# Designing a minibinder against a restriction endonuclease subunit S

An arginine on a loop of the target lends a positive charge to a site rich in aromatic and aliphatic side chains. The target is restriction endonuclease subunit S from Lachnospiraceae, possibly just one domain of it.

Target sequence: MNKWTYTTLGKISEIITGPFGSQLHQSDYVEQGIPVVMPQDIDNRKVNYASINYVSNEDAIRLERYKTIINDILYARRGDVEKHAFIKEKDNGVLCGTGCLRVRITTSEVEPEFISFFLNREETRKWLVTHAVGTNMPNLNTDILSDVPIAYPLLEEQRRIVQVLNSLDEKIALNSAVNDNLPHQSLMVA

Starting binder: MKEKLKELKKELLKLLDYYFDYQWAKYDASENSDKAKKVKKYYKLFLKQAEKVLKLIEEIEKE

The predicted pose of the binder on its target:
């Protein structure tokens, strides 16, 4: 019988808000540059680039503290607060934008992608919606995210679960690419 | 094949959810003995869902 750990997201991660309006204005957006992830760009554990905003390299240097690295998790602070994006190699270096929160796993006891799958559970998504603040537009903050209940098995089991789920996602993507005429490289796992 | 693989993913995620619910129930029961009924409930749901996942895998293997 495997031992399980029961804790909260804040005890296993560092959580920061994205820049506030005084640090990043709409006038700073450019047509090409470094992507900035906003709430509307988060979809089903992925970053959606279709309508994403960009900032210049100069502004990205100024906003360096909001850059993501591989295995970061981005949450929408408003609206669909239960949704997140998991930062993979292809996303490395996108900025956590205004209206988002960045979660960075800080312990070696967990596989960050396991935590991403755990956070996408219906129970956790419901927890986030019910604990968000606001009547018409739910609002999420670092304190609420820090309190998300987390449970995990030993690291080896976490990695096996992640491997199974990612292998299935890869197989679904390959079958979609074959059926839709041309392969899409963006969904393949290296 | 694509639709069956998506269904497999959905049912596998539900299996994992019941496994997590069972683990949480065991943790809660060790903190409060009145919650022991949930341990049995989620274990049964986990086993029933495992049968469903196995049947779906068998269907995919026939293709």
């Amino acid at each position: 019988m495997n031992k399980w750990t029961y804790t909260t997201l804040g005890k296993i991660s560092e959580i920061i808000t994205g820049p506030f309006g005084s640090q990043l204005h709409q006038s700073d957006y450019v047509e090409q540059g470094i992507p900035v992830v906003m709430p509307q760009d988060i979809d089903n554990r992925k970053v959606n680039y279709a309508s994403i905003n960009y900032v210049s390299n100069e502004d990205a240097i100024r906003l360096e503290r909001y850059k993501t690295i591989i295995n970061d998790i981005l949450y929408a602070r408003r609206g669909d607060v239960e949704k997140h994006a998991f930062i993979k190699e292809k996303d490395n270096g996108v900025l956590c934008g205004t209206g988002c929160l960045r979660v960075r796993i800080t312990t070696s006891e967990v596989e960050p992608e396991f935590i991403s799958f755990f956070l996408n559970r219906e129970e956790t998504r419901k927890w986030l919606v019910t604990h968000a603040v606001g009547t018409n537009m739910p609002n999420l903050n670092t304190d609420i995210l820090s309190d998300v209940p987390i449970a995990y098995p030993l690291l080896e089991e976490q990695r096996r679960i992640v491997q199974v789920l990612n292998s299935l996602d890869e197989k679904i993507a390959l079958n979609s690419a074959v059926n839709d005429n041309l392969p899409h490289q963006s969904l393949m796992v290296a | 094949m694509k639709e069956k693989l998506k269904e497999l993913k959905k049912e596998l995620l539900k299996l994992l959810d019941y496994y997590f619910d069972y683990q949480w129930a065991k943790y809660d029961a060790s903190e409060n003995s009145d919650k022991a009924k949930k341990v049995k409930k989620y274990y049964k749901l986990f086993l029933k869902q495992a049968e469903k996942v196995l049947k779906l895998i068998e269907e995919i293997e026939k293709e």

The binder has 63 residues and meets the target through its first helix. Along that helix, residues 2 to 16 face the target's helical stretch from Ile161 to Ser176. Residues 17 to 21 surround the target's Arg121, and residues 23 to 27 reach its Trp4 and Tyr6.

Every structure and outcome here is computed, and none has been confirmed by experiment. Each design mutates the baseline, the best binder so far, and is compared with it.

## Lys9Arg

Problem: What happens when arginine replaces lysine at position 9?

Solution: Lys9Arg leaves computed binding about level, so the baseline stays. Both side chains pack against the target's Leu168, Asp169 and Ile172 and form a salt bridge with Asp169. Arginine also comes near the target's Arg45, a like charge that may offset any benefit.

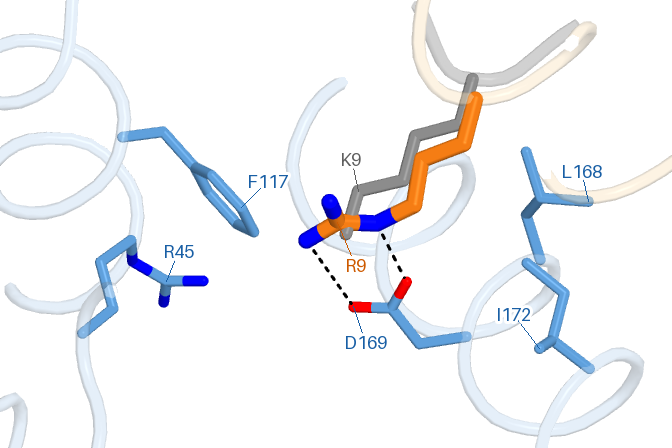
Lys9Arg near the target's Arg45, Leu168, Asp169 and Ile172, with the old side chain gray, the new one orange and target residues blue. Each close-up shows one of several predicted models, with close polar atoms joined by dashes; some don't hold up in repeat predictions, and the text doesn't count them.

## Lys6Asn

Problem: How does a shorter, neutral residue fare at position 6?

Solution: Lys6Asn is predicted to be tolerated, with no gain to carry forward. Asparagine touches the target's Ile172 as lysine does, suggesting that this contact needs no charge. The binder's neighboring Leu5 trades the target's Leu168 for Asn175.

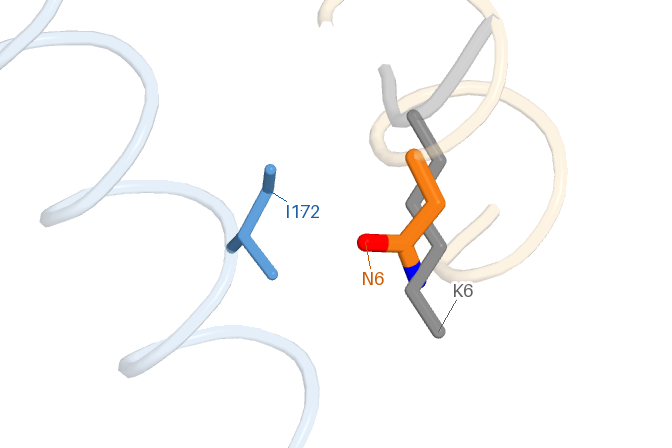
Lys6Asn beside the target's Ile172.

## Phe20Tyr

Problem: What does a hydroxyl on the ring at position 20 do?

Solution: With Phe20Tyr the modelled interaction is essentially unchanged, and phenylalanine stays. Either ring rests against the target's Trp4, Phe114, Phe118 and Arg121, and the hydroxyl finds no hydrogen-bond partner there. The binder's Leu5 loses touch with the target's Leu168.

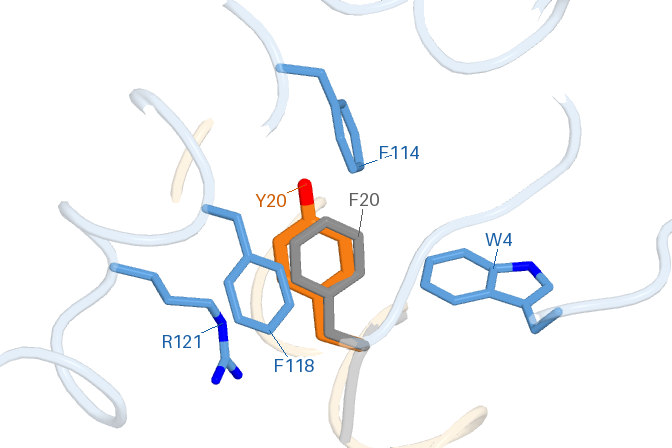
Phe20Tyr among the target's Trp4, Phe114, Phe118 and Arg121.

## Lys26Phe

Problem: What follows from an aromatic ring at position 26?

Solution: Lys26Phe is disfavored by the calculation and is dropped. Neither residue makes lasting contact with the target from this spot on the first helix, so the contacts do not explain the loss.

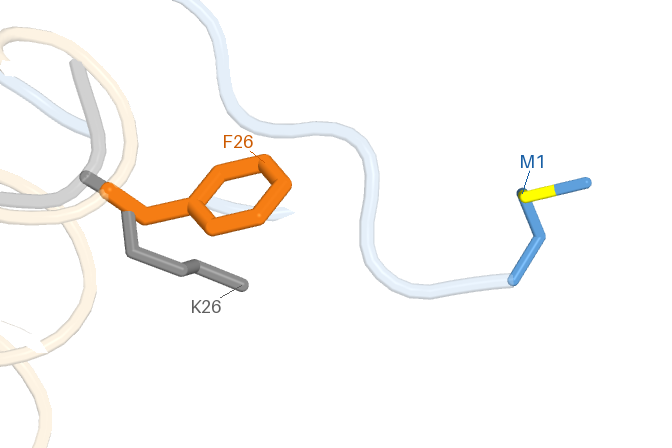
Lys26Phe with the target's Met1.

## Lys6Asp + Asp21Ala + Tyr27Pro

Problem: How do these substitutions along the first helix act together?

Solution: Lys6Asp + Asp21Ala + Tyr27Pro sends computed binding sharply down and is discarded. In the baseline, Lys6 touches the target's Ile172, Asp21 forms a salt bridge with its Arg121, and Tyr27 lies against its Tyr6. The mutant has no reliable modelled placement on the target. Alanine cannot form a salt bridge and proline tends to break helices, but neither can be singled out as the cause.

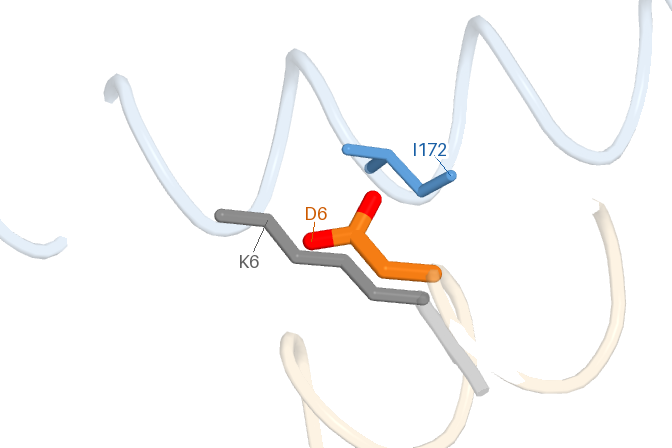
Lys6Asp beside the target's Ile172.

## Lys9Met

Problem: What if position 9 keeps a long side chain but loses its charge?

Solution: Lys9Met makes little difference to computed binding, and lysine is retained. Methionine still packs against the target's Leu168 and Asp169, gives up the salt bridge and the Ile172 contact, and reaches Leu165. The new nonpolar contact may compensate for what is lost.

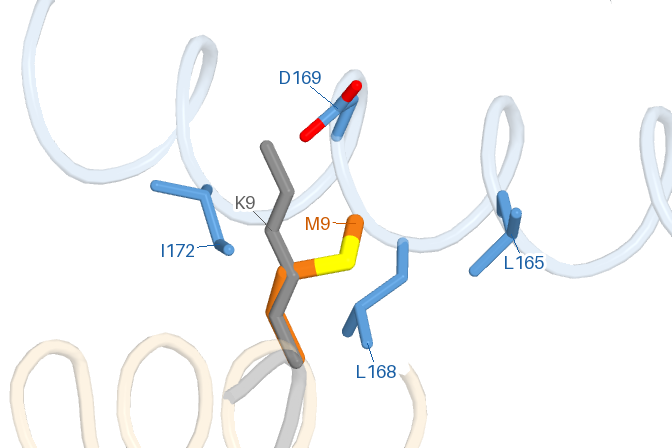
Lys9Met with the target's Leu165, Leu168, Asp169 and Ile172.

## Phe20Ile

Problem: How does a branched aliphatic residue compare with the ring at position 20?

Solution: Phe20Ile makes the modelled interaction stronger and becomes the baseline. Isoleucine keeps the contacts with the target's Trp4, Phe118 and Arg121 but no longer reaches Phe114. A compact hydrophobic group may fit here more comfortably than phenylalanine or tyrosine, although the contacts alone do not show why.

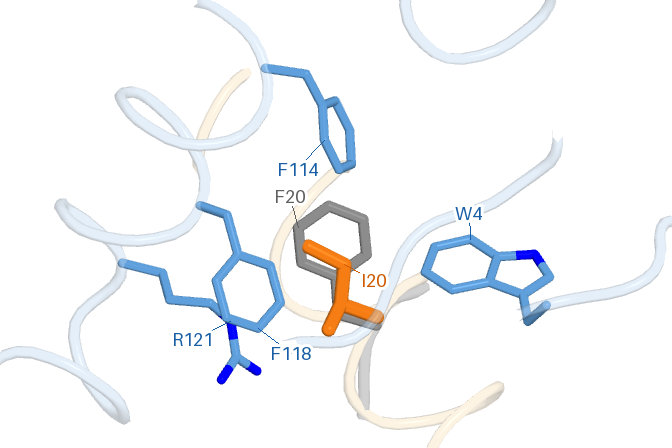
Phe20Ile among the target's Trp4, Phe114, Phe118 and Arg121.

## Lys9Asp + Ile20Glu + Gln23Ala

Problem: What is the effect of acids at positions 9 and 20 with alanine at 23?

Solution: Lys9Asp + Ile20Glu + Gln23Ala is predicted to be severely damaging, and the baseline stands. No dependable bound arrangement emerges. In the baseline's geometry, Asp9 would face the target's Asp169, inviting repulsion, and Glu20 would put a charge against its Trp4 and Phe118. Ala23 would lack the side chain that Gln23 lays on the target's Trp4. Any of these could contribute.

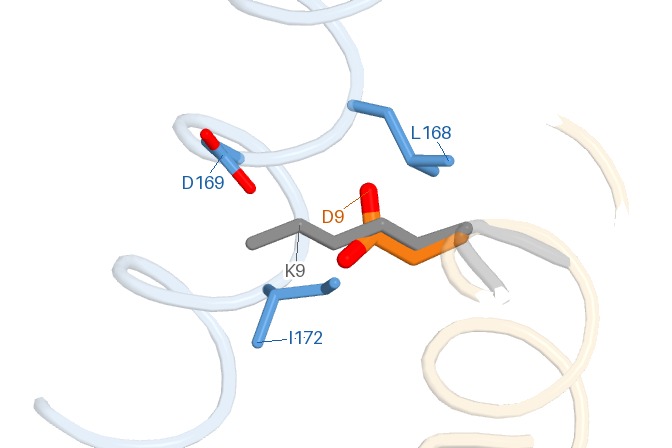
Lys9Asp laid onto the earlier design's pose, near the target's Leu168, Asp169 and Ile172.

## Lys2Leu

Problem: What does leucine do at the start of the first helix?

Solution: Computed binding goes up with Lys2Leu, which joins Ile20 in the baseline. Lysine hydrogen-bonds to the target's Ser176, whereas leucine packs against its Ile172 and Asn175. Covering the nonpolar Ile172 is probably worth more than a hydrogen bond at the edge of the site, where water competes.

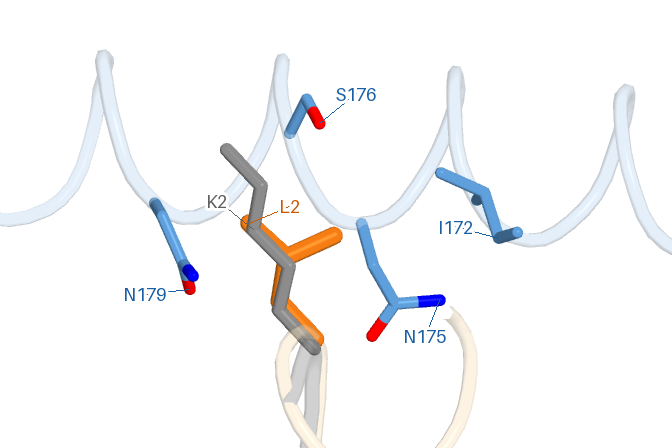
Lys2Leu near the target's Ile172, Asn175, Ser176 and Asn179.

## Gln23His + Lys38Asp + Lys62Asn

Problem: How does the binder respond to mutations spread over both helices?

Solution: Gln23His + Lys38Asp + Lys62Asn is favored by the calculation, and all three are carried forward. Like glutamine, His23 packs against the target's Trp4 and has a backbone hydrogen bond with its Tyr6, but it adds a hydrogen bond to Trp4. The binder's Tyr19 also gains packing against the target's Glu157.

Positions 38 and 62, on the second helix, stay clear of the target before and after. His23 is thus a plausible source of the gain, but no design isolates it.

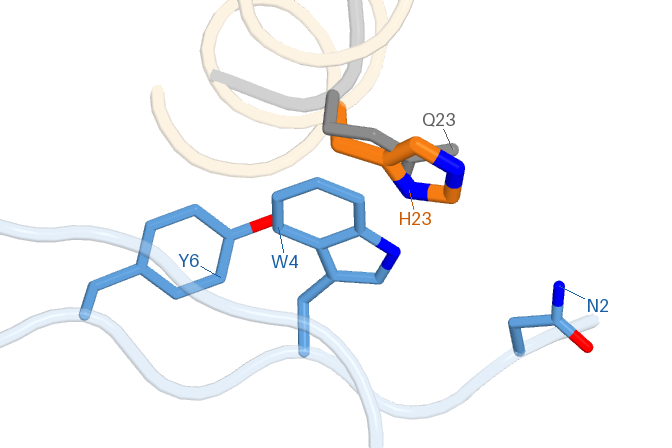
Gln23His with the target's Asn2, Trp4 and Tyr6.

## Leu5Met + Leu13Ala + Lys26Ala

Problem: What comes of methionine at position 5 with alanines at 13 and 26?

Solution: The modelled interaction gets weaker with Leu5Met + Leu13Ala + Lys26Ala, so the set is left behind. Leu5 touches the target's Leu168, Lys171, Ile172 and Asn175, while methionine keeps only Ile172 and Asn175. Ala13 falls short of the target's Leu165, which Leu13 covers, and the binder's Lys9 stops packing against the target's Asp169.

Thinner hydrophobic packing is a likely reason. Position 26 makes no steady contact either way, yet the result for Lys26Phe means it cannot be ruled out.

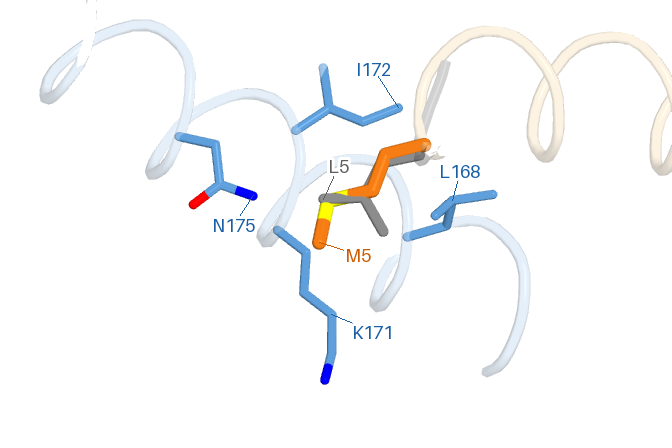
Leu5Met with the target's Leu168, Lys171, Ile172 and Asn175.

## Lys6Trp

Problem: How does a bulky aromatic residue fare at position 6?

Solution: Lys6Trp has no appreciable effect on computed binding and is not adopted. Tryptophan touches only the target's Ile172, as lysine and asparagine do, so its extra surface apparently goes unused.

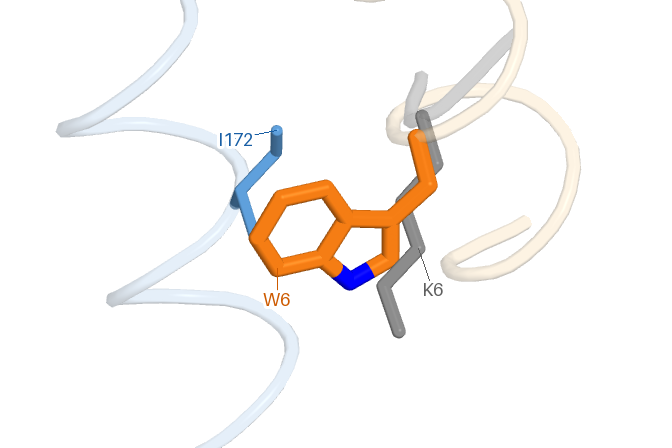
Lys6Trp beside the target's Ile172.

## Ala36Glu

Problem: What does a negative charge at position 36 do?

Solution: Ala36Glu is predicted to be neutral, and alanine stays. This second-helix position has no stable contact with the target as either residue, which fits the result.

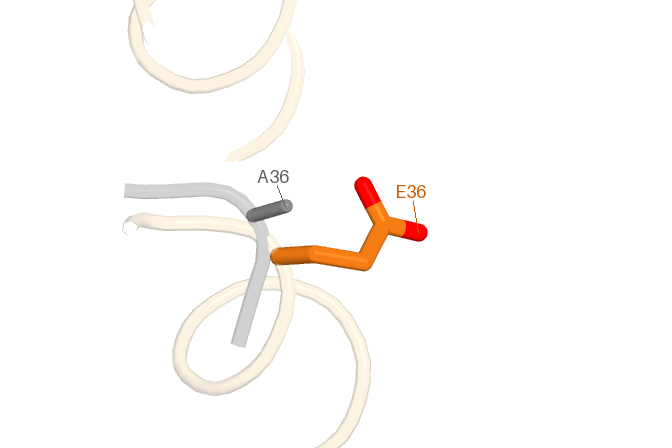
Ala36Glu, with no target residue close enough to draw.

## Lys48Glu

Problem: What happens when the charge at position 48 is reversed?

Solution: Computed binding holds roughly steady with Lys48Glu, and so the baseline is unchanged. Neither side chain engages the target from the second helix, so the charge probably matters little.

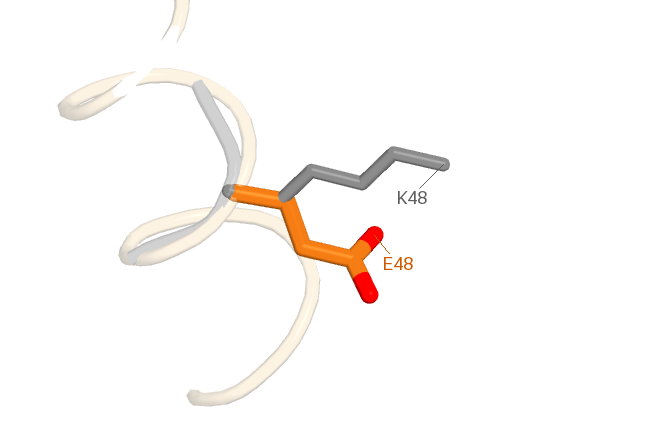
Lys48Glu, with no target residue near enough to appear.

## Leu5Ile + Lys9Asn + Leu16Phe

Problem: How do these changes to the side chains facing the target's helix combine?

Solution: Leu5Ile + Lys9Asn + Leu16Phe lowers computed binding and is set aside. Phe16 extends beyond Leu16's contact with the target's Ile161 to reach Phe114, Phe117, Phe118, Arg121 and Leu165. However, Ile5 retains only the target's Ile172, and Asn9 replaces the salt bridge to its Asp169 with a hydrogen bond. The binder's Leu2 also loses the target's Asn175 and Ser176.

The larger ring may lift the start of the helix, or the losses there may outweigh a useful ring. The combined design cannot distinguish these explanations.

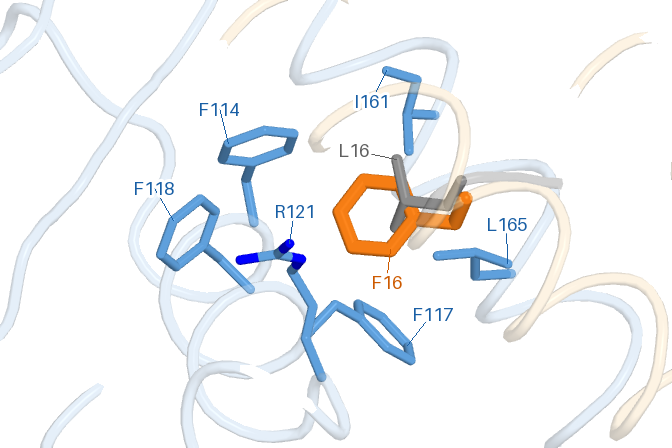
Leu16Phe among the target's Phe114, Phe117, Phe118, Arg121, Ile161 and Leu165.

## What this target wants from a binder

The best design carries Lys2Leu + Phe20Ile + Gln23His + Lys38Asp + Lys62Asn. Its computed binding is far stronger than the starting binder's, and its interface is predicted with confidence.

Final binder: MLEKLKELKKELLKLLDYYIDYHWAKYDASENSDKAKDVKKYYKLFLKQAEKVLKLIEEIENE

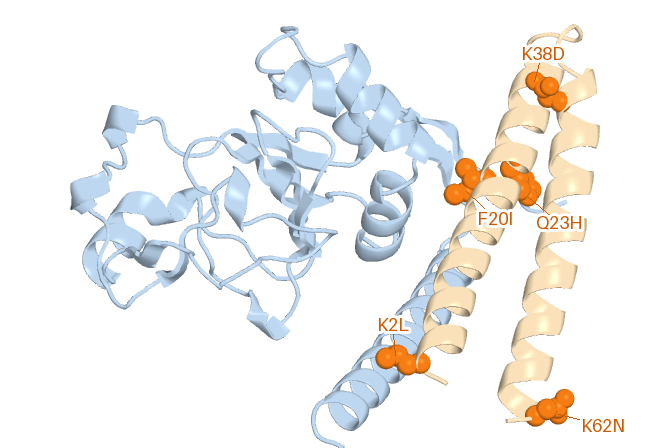
The final complex, with the target pale blue, the binder pale orange and side chains that differ from the start as orange spheres.

The predictions favor a hydrophobic stripe along the first helix, with leucines at 2, 5, 8, 13 and 16 covering the target's Ile172, Leu168, Leu165 and Ile161. Of these, only Leu2 is supported by a mutation on its own. At position 20, they prefer isoleucine to phenylalanine or tyrosine against the target's Trp4 and Phe118. Position 9 accepts a long side chain, whether lysine, arginine or methionine, while positions 6, 36 and 48 appear permissive.

Polar and aromatic contacts complete the modelled interface. The binder's Asp17 and Asp21 pair with the target's Arg121, its Tyr19 hydrogen-bonds to the target's Glu157, and its His23 to the target's Trp4. The binder's Trp24 and Tyr27 cover the target's Tyr6, with Trp24 also reaching Phe118 and Pro149 to Ala151. None of these binder positions is tested alone.

The calculations disfavor phenylalanine at 26. They also caution, from combined mutations only, against acids at 9 and 20, proline within the first helix, removing Asp21, and replacing Leu5 or Leu13 with side chains that cover less of the target.